# A nanobody against a Robiginitomaculum YbjN domain-containing protein

The starting design is a nanobody (VHH) that sits on its target, a YbjN domain-containing protein from Robiginitomaculum sp., mainly through CDR3. Nothing here was tested in a lab: structures and binding effects are all computed.

Target: MILALFLVTGALPTLAESTAETKLYRGLSMDDLAETLLLEGLRFVQVPIDGKGMVANQRFDVSDGVEWSVLGYDCENKDGCSEVQLRSVFRDAAAQDVVLSKLNDWNAANRFTRAYLGNGNAVILEMDIYLHGGQSLKNIREQITIWRQSVRRFSTSMSSDES

Starting nanobody: QVQLVESGGGLVQAGGSLRLSCAASERNLDDYTLGWFRQAPGKEREFVAAIVWSLGYTDYADSVKGRFTISRDNNKNTISLQMNSLKPEDTAVYYCAAGDIALFGVRPSDVDHWGQGTQVTVSS

The predicted pose of the binder on its target:
Amino acid sequence: MILALFLVTGALPTLAESTAETKLYRGLSMDDLAETLLLEGLRFVQVPIDGKGMVANQRFDVSDGVEWSVLGYDCENKDGCSEVQLRSVFRDAAAQDVVLSKLNDWNAANRFTRAYLGNGNAVILEMDIYLHGGQSLKNIREQITIWRQSVRRFSTSMSSDES
Amino acid sequence: QVQLVESGGGLVQAGGSLRLSCAASERNLDDYTLGWFRQAPGKEREFVAAIVWSLGYTDYADSVKGRFTISRDNNKNTISLQMNSLKPEDTAVYYCAAGDIALFGVRPSDVDHWGQGTQVTVSS
Repeated sequence: MILALFLVTGALPTLAESTAETKLYRGLSMDDLAETLLLEGLRFVQVPIDGKGMVANQRFDVSDGVEWSVLGYDCENKDGCSEVQLRSVFRDAAAQDVVLSKLNDWNAANRFTRAYLGNGNAVILEMDIYLHGGQSLKNIREQITIWRQSVRRFSTSMSSDES
Repeated sequence: QVQLVESGGGLVQAGGSLRLSCAASERNLDDYTLGWFRQAPGKEREFVAAIVWSLGYTDYADSVKGRFTISRDNNKNTISLQMNSLKPEDTAVYYCAAGDIALFGVRPSDVDHWGQGTQVTVSS
């Protein structure tokens, strides 16, 4: 009845699951990132990787109008970078006083991302994905979905006159 | 404001070598990609090489791969461009450039800060 006890305790097959659908990612390699983005219907424009870190640029077509990138941190693991940042840079922001008020309002009203003034009066939107404890591909894709919705809403907010 | 100061330009014969340097006034460069663009007379400014400061990743224009090497010195907040096997078509004003870490600088519009430029002339 030992096998029956395992079945009674429920879905303990998670330790035996190493398929792509149930794999836990403690890092993102170049291949993992490319696969994840392709499942979202996205293709990289440029992805240089040297095995110690990851920088990837994703540019949407003109109809999306939003560019964003993936930065990798803590990349000494065989599985790639255990800390991943999604980042977008907006250079055509409105006047500075209006921008700071808009950034505060965004941060107060929106979860998951942070927005701030960066170098050269650029506006930065960021979201971090922490993989150290392991995440399923589905969970990583859900966070990318949250990011894509956020960056599109933010881009619209930054490009409109707030008159 | 980040200030970028180039040095090391000059006249060199084809097949020769030259090393450019760029000093950045900003103490913390962790959020920057630094690099080099060049502009020949009557042409648009074009990408040459870049380095992601915090991560050390490099990228090169196809026309300079294998001949040029970009490097950084964290202690001096400088980047350098070692230019070997120089050709007359490498003649240009070379500009140090800085922009956001995530915008690997293939377009001049991605650059937030420019240096004043240093002339490189390669005689045949």

Numbering is sequential along each chain, without an antibody scheme. In CDR3, Asp100, Asp110 and Asp112 form salt bridges with target Arg87, Arg59 and Arg91, respectively. CDR2's Tyr57 lies against the target from Asp50 to Met54, and CDR1's Tyr32 rests on target Asn119. Every replacement below is in the binder, made on the running best.

## CDR3 and the target's arginines

The first mutant combines Tyr32 to Arg, Val106 to Tyr, Asp110 to Tyr and His113 to Asn. Tyr32 touches target Asn119, Asp110 holds target Arg59 and Arg91, His113 grazes target Gly120, and Val106 has no steady partner. For this binder, the set is predicted to hinder binding. No reliable pose emerges, so the lost Asp110 salt bridge is only a suspect.

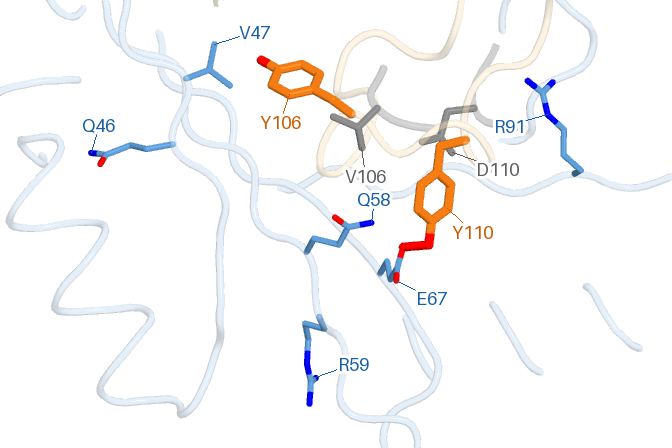
Asp110 to Tyr and Val106 to Tyr near target Arg59, Glu67 and Arg91, with old side chains gray, new ones orange and target residues blue. In every panel, a dashed line is a polar contact in that particular model; a bond that most other predictions lack is treated as absent in the text.

Asp112 to Arg reverses the charge paired with target Arg91. The replacement compromises predicted affinity, and the binder's placement becomes uncertain. Trading attraction for repulsion between arginines is the likely cause.

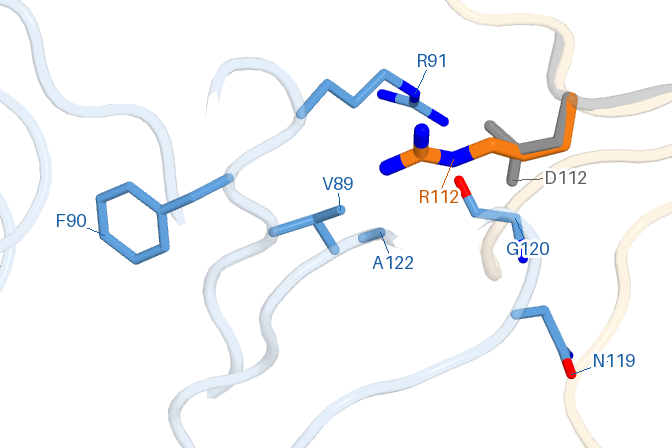
Asp112 to Arg, overlaid on the earlier pose, near target Arg91 and Asn119.

Next come Leu55 to Ile and Asp100 to Asn. Leu55 brushes target Val55, while Asp100 pairs with target Arg87 and touches Val89. This mutant is predicted to underperform the running best by a wide margin, with no trustworthy pose. Asn keeps roughly Asp's shape but lacks its charge, which suggests the salt bridge matters, though Ile55 may share the blame.

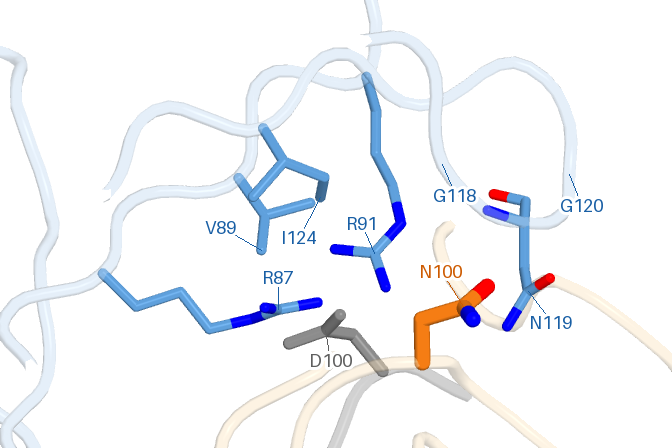
Asp100 to Asn, overlaid on the earlier pose, near target Arg87 and Val89.

## CDR2 and the flanks of CDR3

Ser54 to Ile changes a residue with no steady contact, and Leu55 to Phe one that just reaches target Val55. Together they help binding in the model and become the running best. Phe55 lies against target Gly53, Val55 and Tyr73, while Ile54 has no steady partner in this structure. Nearby, Tyr57 trades target Met54 for Pro48. The broad ring probably covers this nonpolar patch better than Leu, although its effect is not isolated.

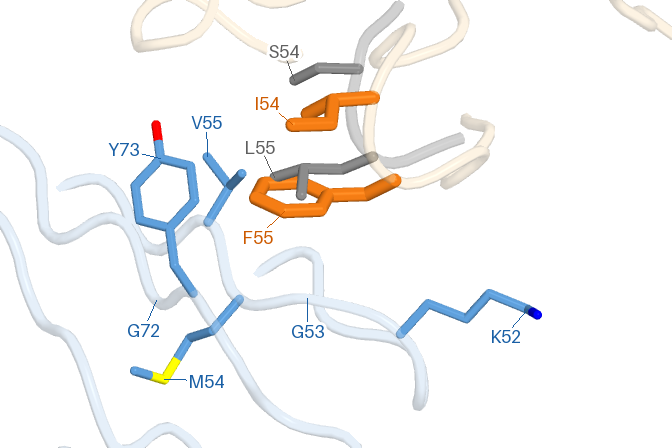
Leu55 to Phe and Ser54 to Ile beside target Gly53, Val55 and Tyr73.

His113 to Thr alters a residue that skims target Asn119 and Gly120. It boosts predicted affinity and is kept. Thr113 hydrogen-bonds to target Asn119, Asp112 settles against that same residue, and Gln1 bonds to the backbone of target Gly120. A small polar side chain seems to let this edge fit more closely.

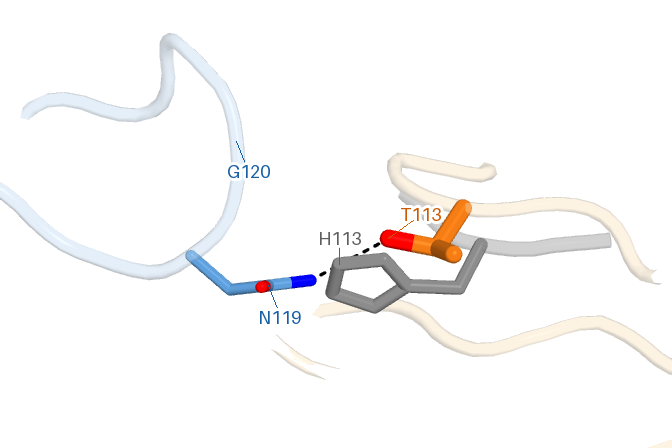
His113 to Thr beside target Asn119 and Gly120.

The next mutant carries Asp31 to Asn, Leu34 to Met, Val52 to Ile and Arg107 to Tyr. Asp31 grazes target Arg87, and Leu34 and Val52 have no steady contacts. Arg107 pairs with target Glu67 but also sits near the like charge of Arg59. The mutant is predicted to outperform the running best, so all four carry forward. Tyr107 rests on target Arg59 and Phe60, Asn31 and Ile52 make only glancing contacts, and Met34 makes no steady one. Tyr32 loses a hydrogen bond to target Asn119. Relief of repulsion at position 107 is a plausible contributor.

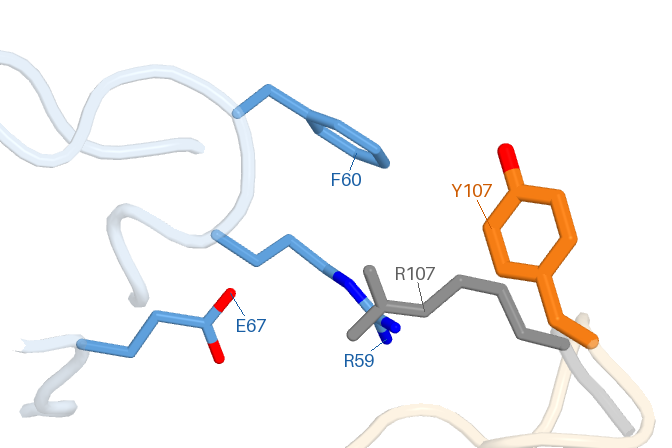
Arg107 to Tyr among target Arg59, Phe60 and Glu67.

## Position 55 and the body of CDR3

Tyr32 to His, Phe55 to Leu, Ala102 to Thr and Leu103 to Tyr arrive together. Tyr32 touches target Asn119, and Phe55 covers target Lys52, Gly53, Val55 and Tyr73. Ala102 touches target Arg87 and bonds through its backbone to Ser69, while Leu103 skims target Arg59 and Arg91. The set is expected to hinder binding severely. His32 and Leu55 make only faint contact, Thr102 loses the backbone bond, and Thr113 loses its bond to target Asn119. Those losses apparently outweigh Tyr103's added packing and hydrogen bond to target Glu67.

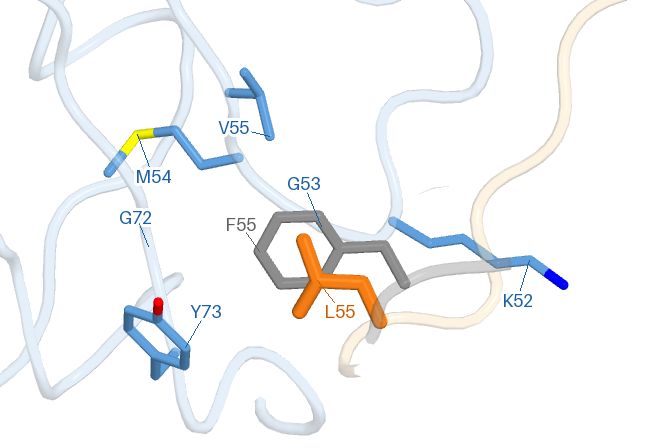
Phe55 to Leu beside target Lys52, Gly53, Val55 and Tyr73.

Ser109 to Gln and Val111 to Trp both lie by target Arg91, which Ser109 bonds through its backbone and Val111 only brushes. The pair spares predicted affinity, and the running best stays. Both new residues merely graze target Arg91, so the extra bulk seems to find little to grip.

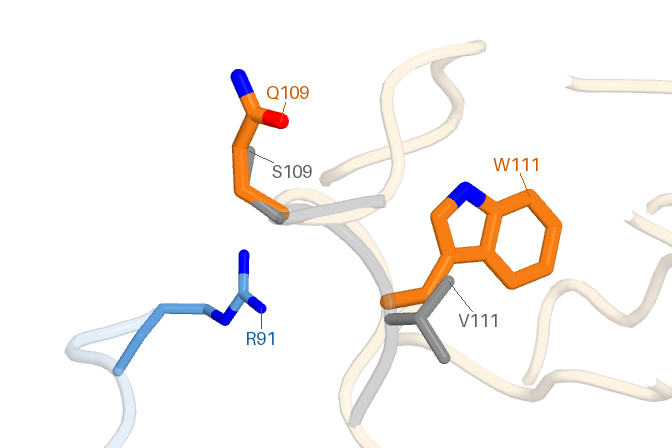
Ser109 to Gln and Val111 to Trp beside target Arg91.

Another mutant combines Tyr32 to Phe, Phe55 to Pro, Asp100 to Asn and Leu103 to Val. The old residues meet, respectively, the target's Asn119, Tyr73 patch, Arg87 and, faintly, Arg59 and Arg91. In the prediction it falls far short of the running best, and no dependable pose is found. Losing both the Phe55 ring and the Asp100 charge could explain that, and proline may also distort CDR2.

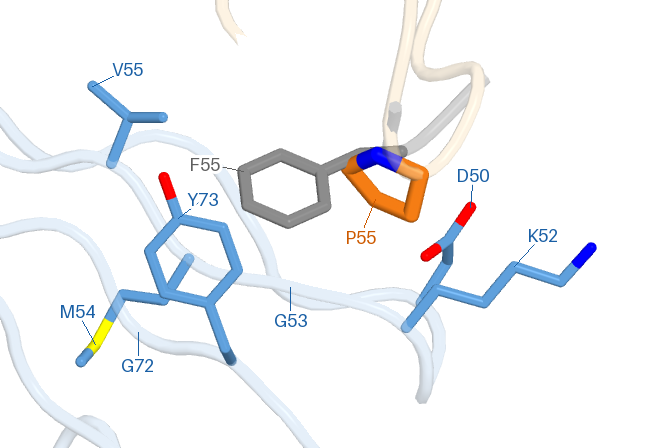
Phe55 to Pro, overlaid on the earlier pose, near target Gly53, Val55 and Tyr73.

Phe55 to Met changes the ring on the target's Tyr73 patch, and Leu103 to Glu changes a light contact with target Arg59 and Arg91. For this binder, the pair is predicted to hinder binding. Glu103 gains a salt bridge to target Arg91 and touches Val89, but Met55 retains only target Tyr73. A flexible chain probably cannot match the ring's coverage.

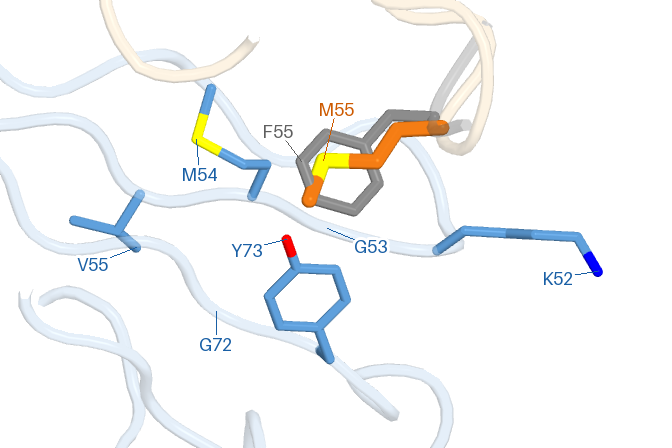
Phe55 to Met beside target Gly53, Val55 and Tyr73.

## CDR1 and the contacts along the strands

Tyr32 to Asp replaces the ring resting on target Asn119. Computed affinity is about unchanged, and the replacement is not kept. Asp32 hydrogen-bonds to target Asn119, and Arg27 and Asn28 also reach it, while Val2 loses its backbone bond there and Phe55 and Ile101 lose some packing. The gains and losses appear to cancel.

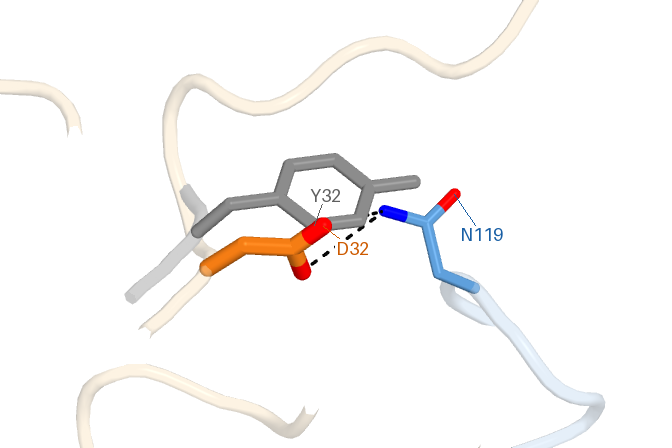
Tyr32 to Asp beside target Asn119.

Phe104 to Met comes with Ser109 to Asn. Phe104 lies across target Val47, Val55 and Asn57, and Ser109 makes its backbone bond to target Arg91. The mutant roughly matches the running best in predicted binding and is set aside. Met104 still covers the valines and Asn109 keeps the backbone bond, so the essentials seem preserved.

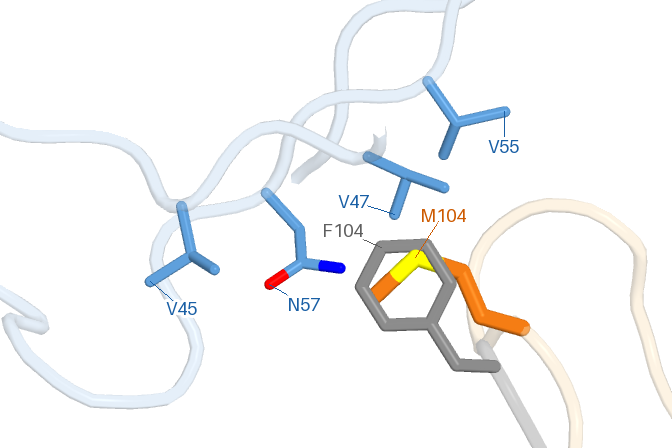
Phe104 to Met over target Val47, Val55 and Asn57.

Next are Phe55 to Arg, Tyr57 to Phe, Ala102 to Gln and Ser109 to Glu. Phe55 covers the target's Tyr73 patch, Tyr57 touches target Val47 and Pro48, and Ala102 and Ser109 make backbone bonds to target Ser69 and Arg91. The model expects the set to hinder binding badly and gives no convincing pose. Arg55 would bring positive charge near target Lys52, and Gln102 may crowd the strands, but neither idea can be checked.

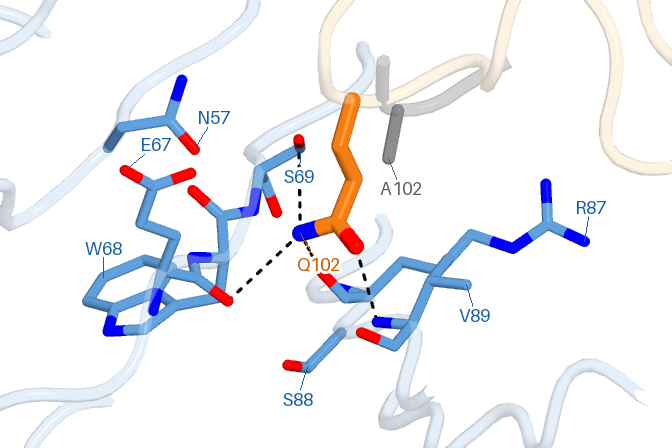
Ala102 to Gln near target Ser69, Arg87 and Val89.

Tyr32 to Leu, Tyr57 to His, Phe104 to Met and Tyr107 to Gly change residues touching, respectively, the target's Asn119, Val47 and Pro48, valine patch and Asn57, and Arg59 and Phe60. The combination spares predicted affinity and is not carried forward. Leu32 still meets target Asn119, His57 reaches target Val47 and Ile49, Met104 keeps only target Val47, and Gly107 has no steady contact. The contacts don't explain why so much lost packing costs so little, but the Tyr107 ring looks dispensable here.

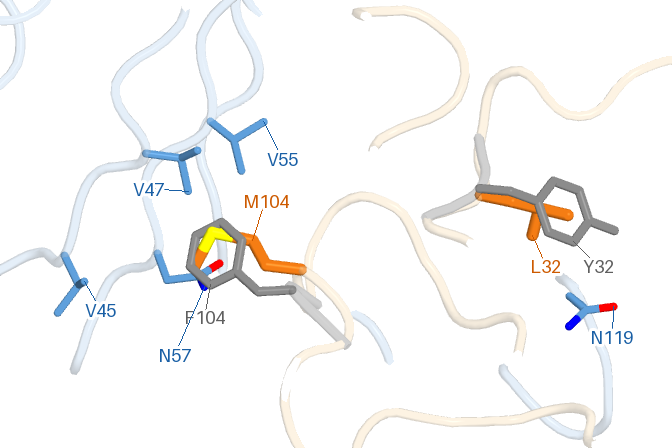
Phe104 to Met and Tyr32 to Leu with target Val47, Val55 and Asn119.

Ile54 to Met, Tyr57 to Leu, Ala102 to Thr and Asp110 to Gln form another set. Ile54 now touches target Tyr73, Tyr57 meets target Val47 and Pro48, Ala102 sits by target Ser69 and Arg87, and Asp110 pairs with target Arg59. The mutant is predicted to underperform the running best by far, without a credible pose. The lost charge at 110 and the branching at 102 are both plausible causes.

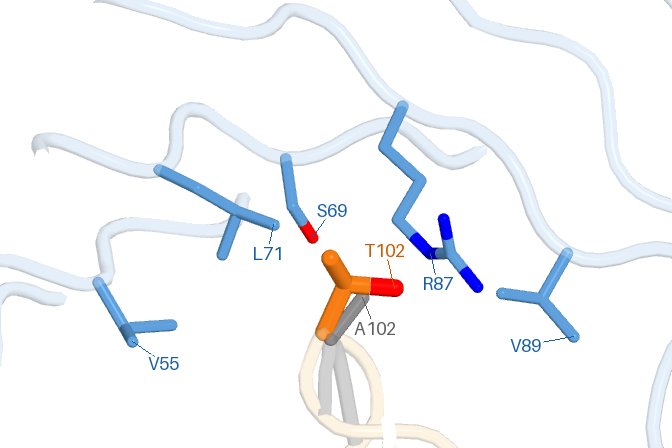
Ala102 to Thr, overlaid on the earlier pose, near target Ser69, Leu71 and Arg87.

## The whole complex

The best design overall carries Asn31, Met34, Ile52, Ile54, Phe55, Tyr107 and Thr113. It is predicted to bind far better than the start, with moderate confidence in the interface.

Its sequence: QVQLVESGGGLVQAGGSLRLSCAASERNLDNYTMGWFRQAPGKEREFVAAIIWIFGYTDYADSVKGRFTISRDNNKNTISLQMNSLKPEDTAVYYCAAGDIALFGVYPSDVDTWGQGTQVTVSS

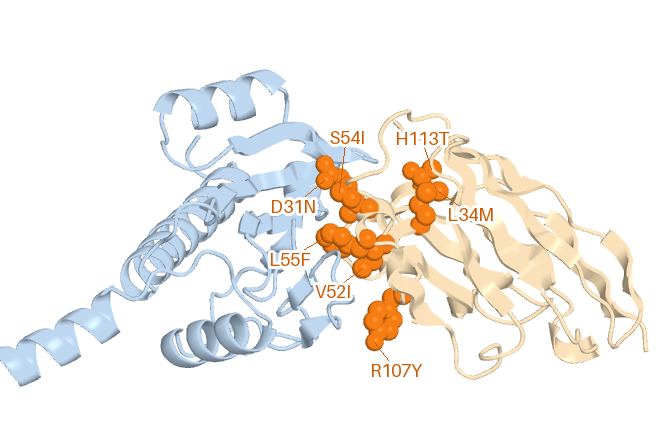
The final complex, with the target pale blue, the binder pale orange and side chains that differ from the start as orange spheres.

## What this target wants

The predictions favor acidic side chains at binder positions 100, 110 and 112, facing target Arg87, Arg59 and Arg91. Every mutant that gives up one of these aspartates fares worse, although only 112 is changed alone.

They also favor Phe at 55 over the target's Gly53, Val55 and Tyr73, a small Ala at 102 with its backbone bonded to target Ser69, and Thr at 113 bonding to target Asn119. Position 104 accepts Phe or Met against the target's valines, and 107 appears to suit an uncharged residue. Positions 32, 109 and 111 tolerate some variety.

Avoid positive charge beside the target's arginines, and be wary of removing the ring at 55 or enlarging 102, though the evidence for both comes from combined replacements.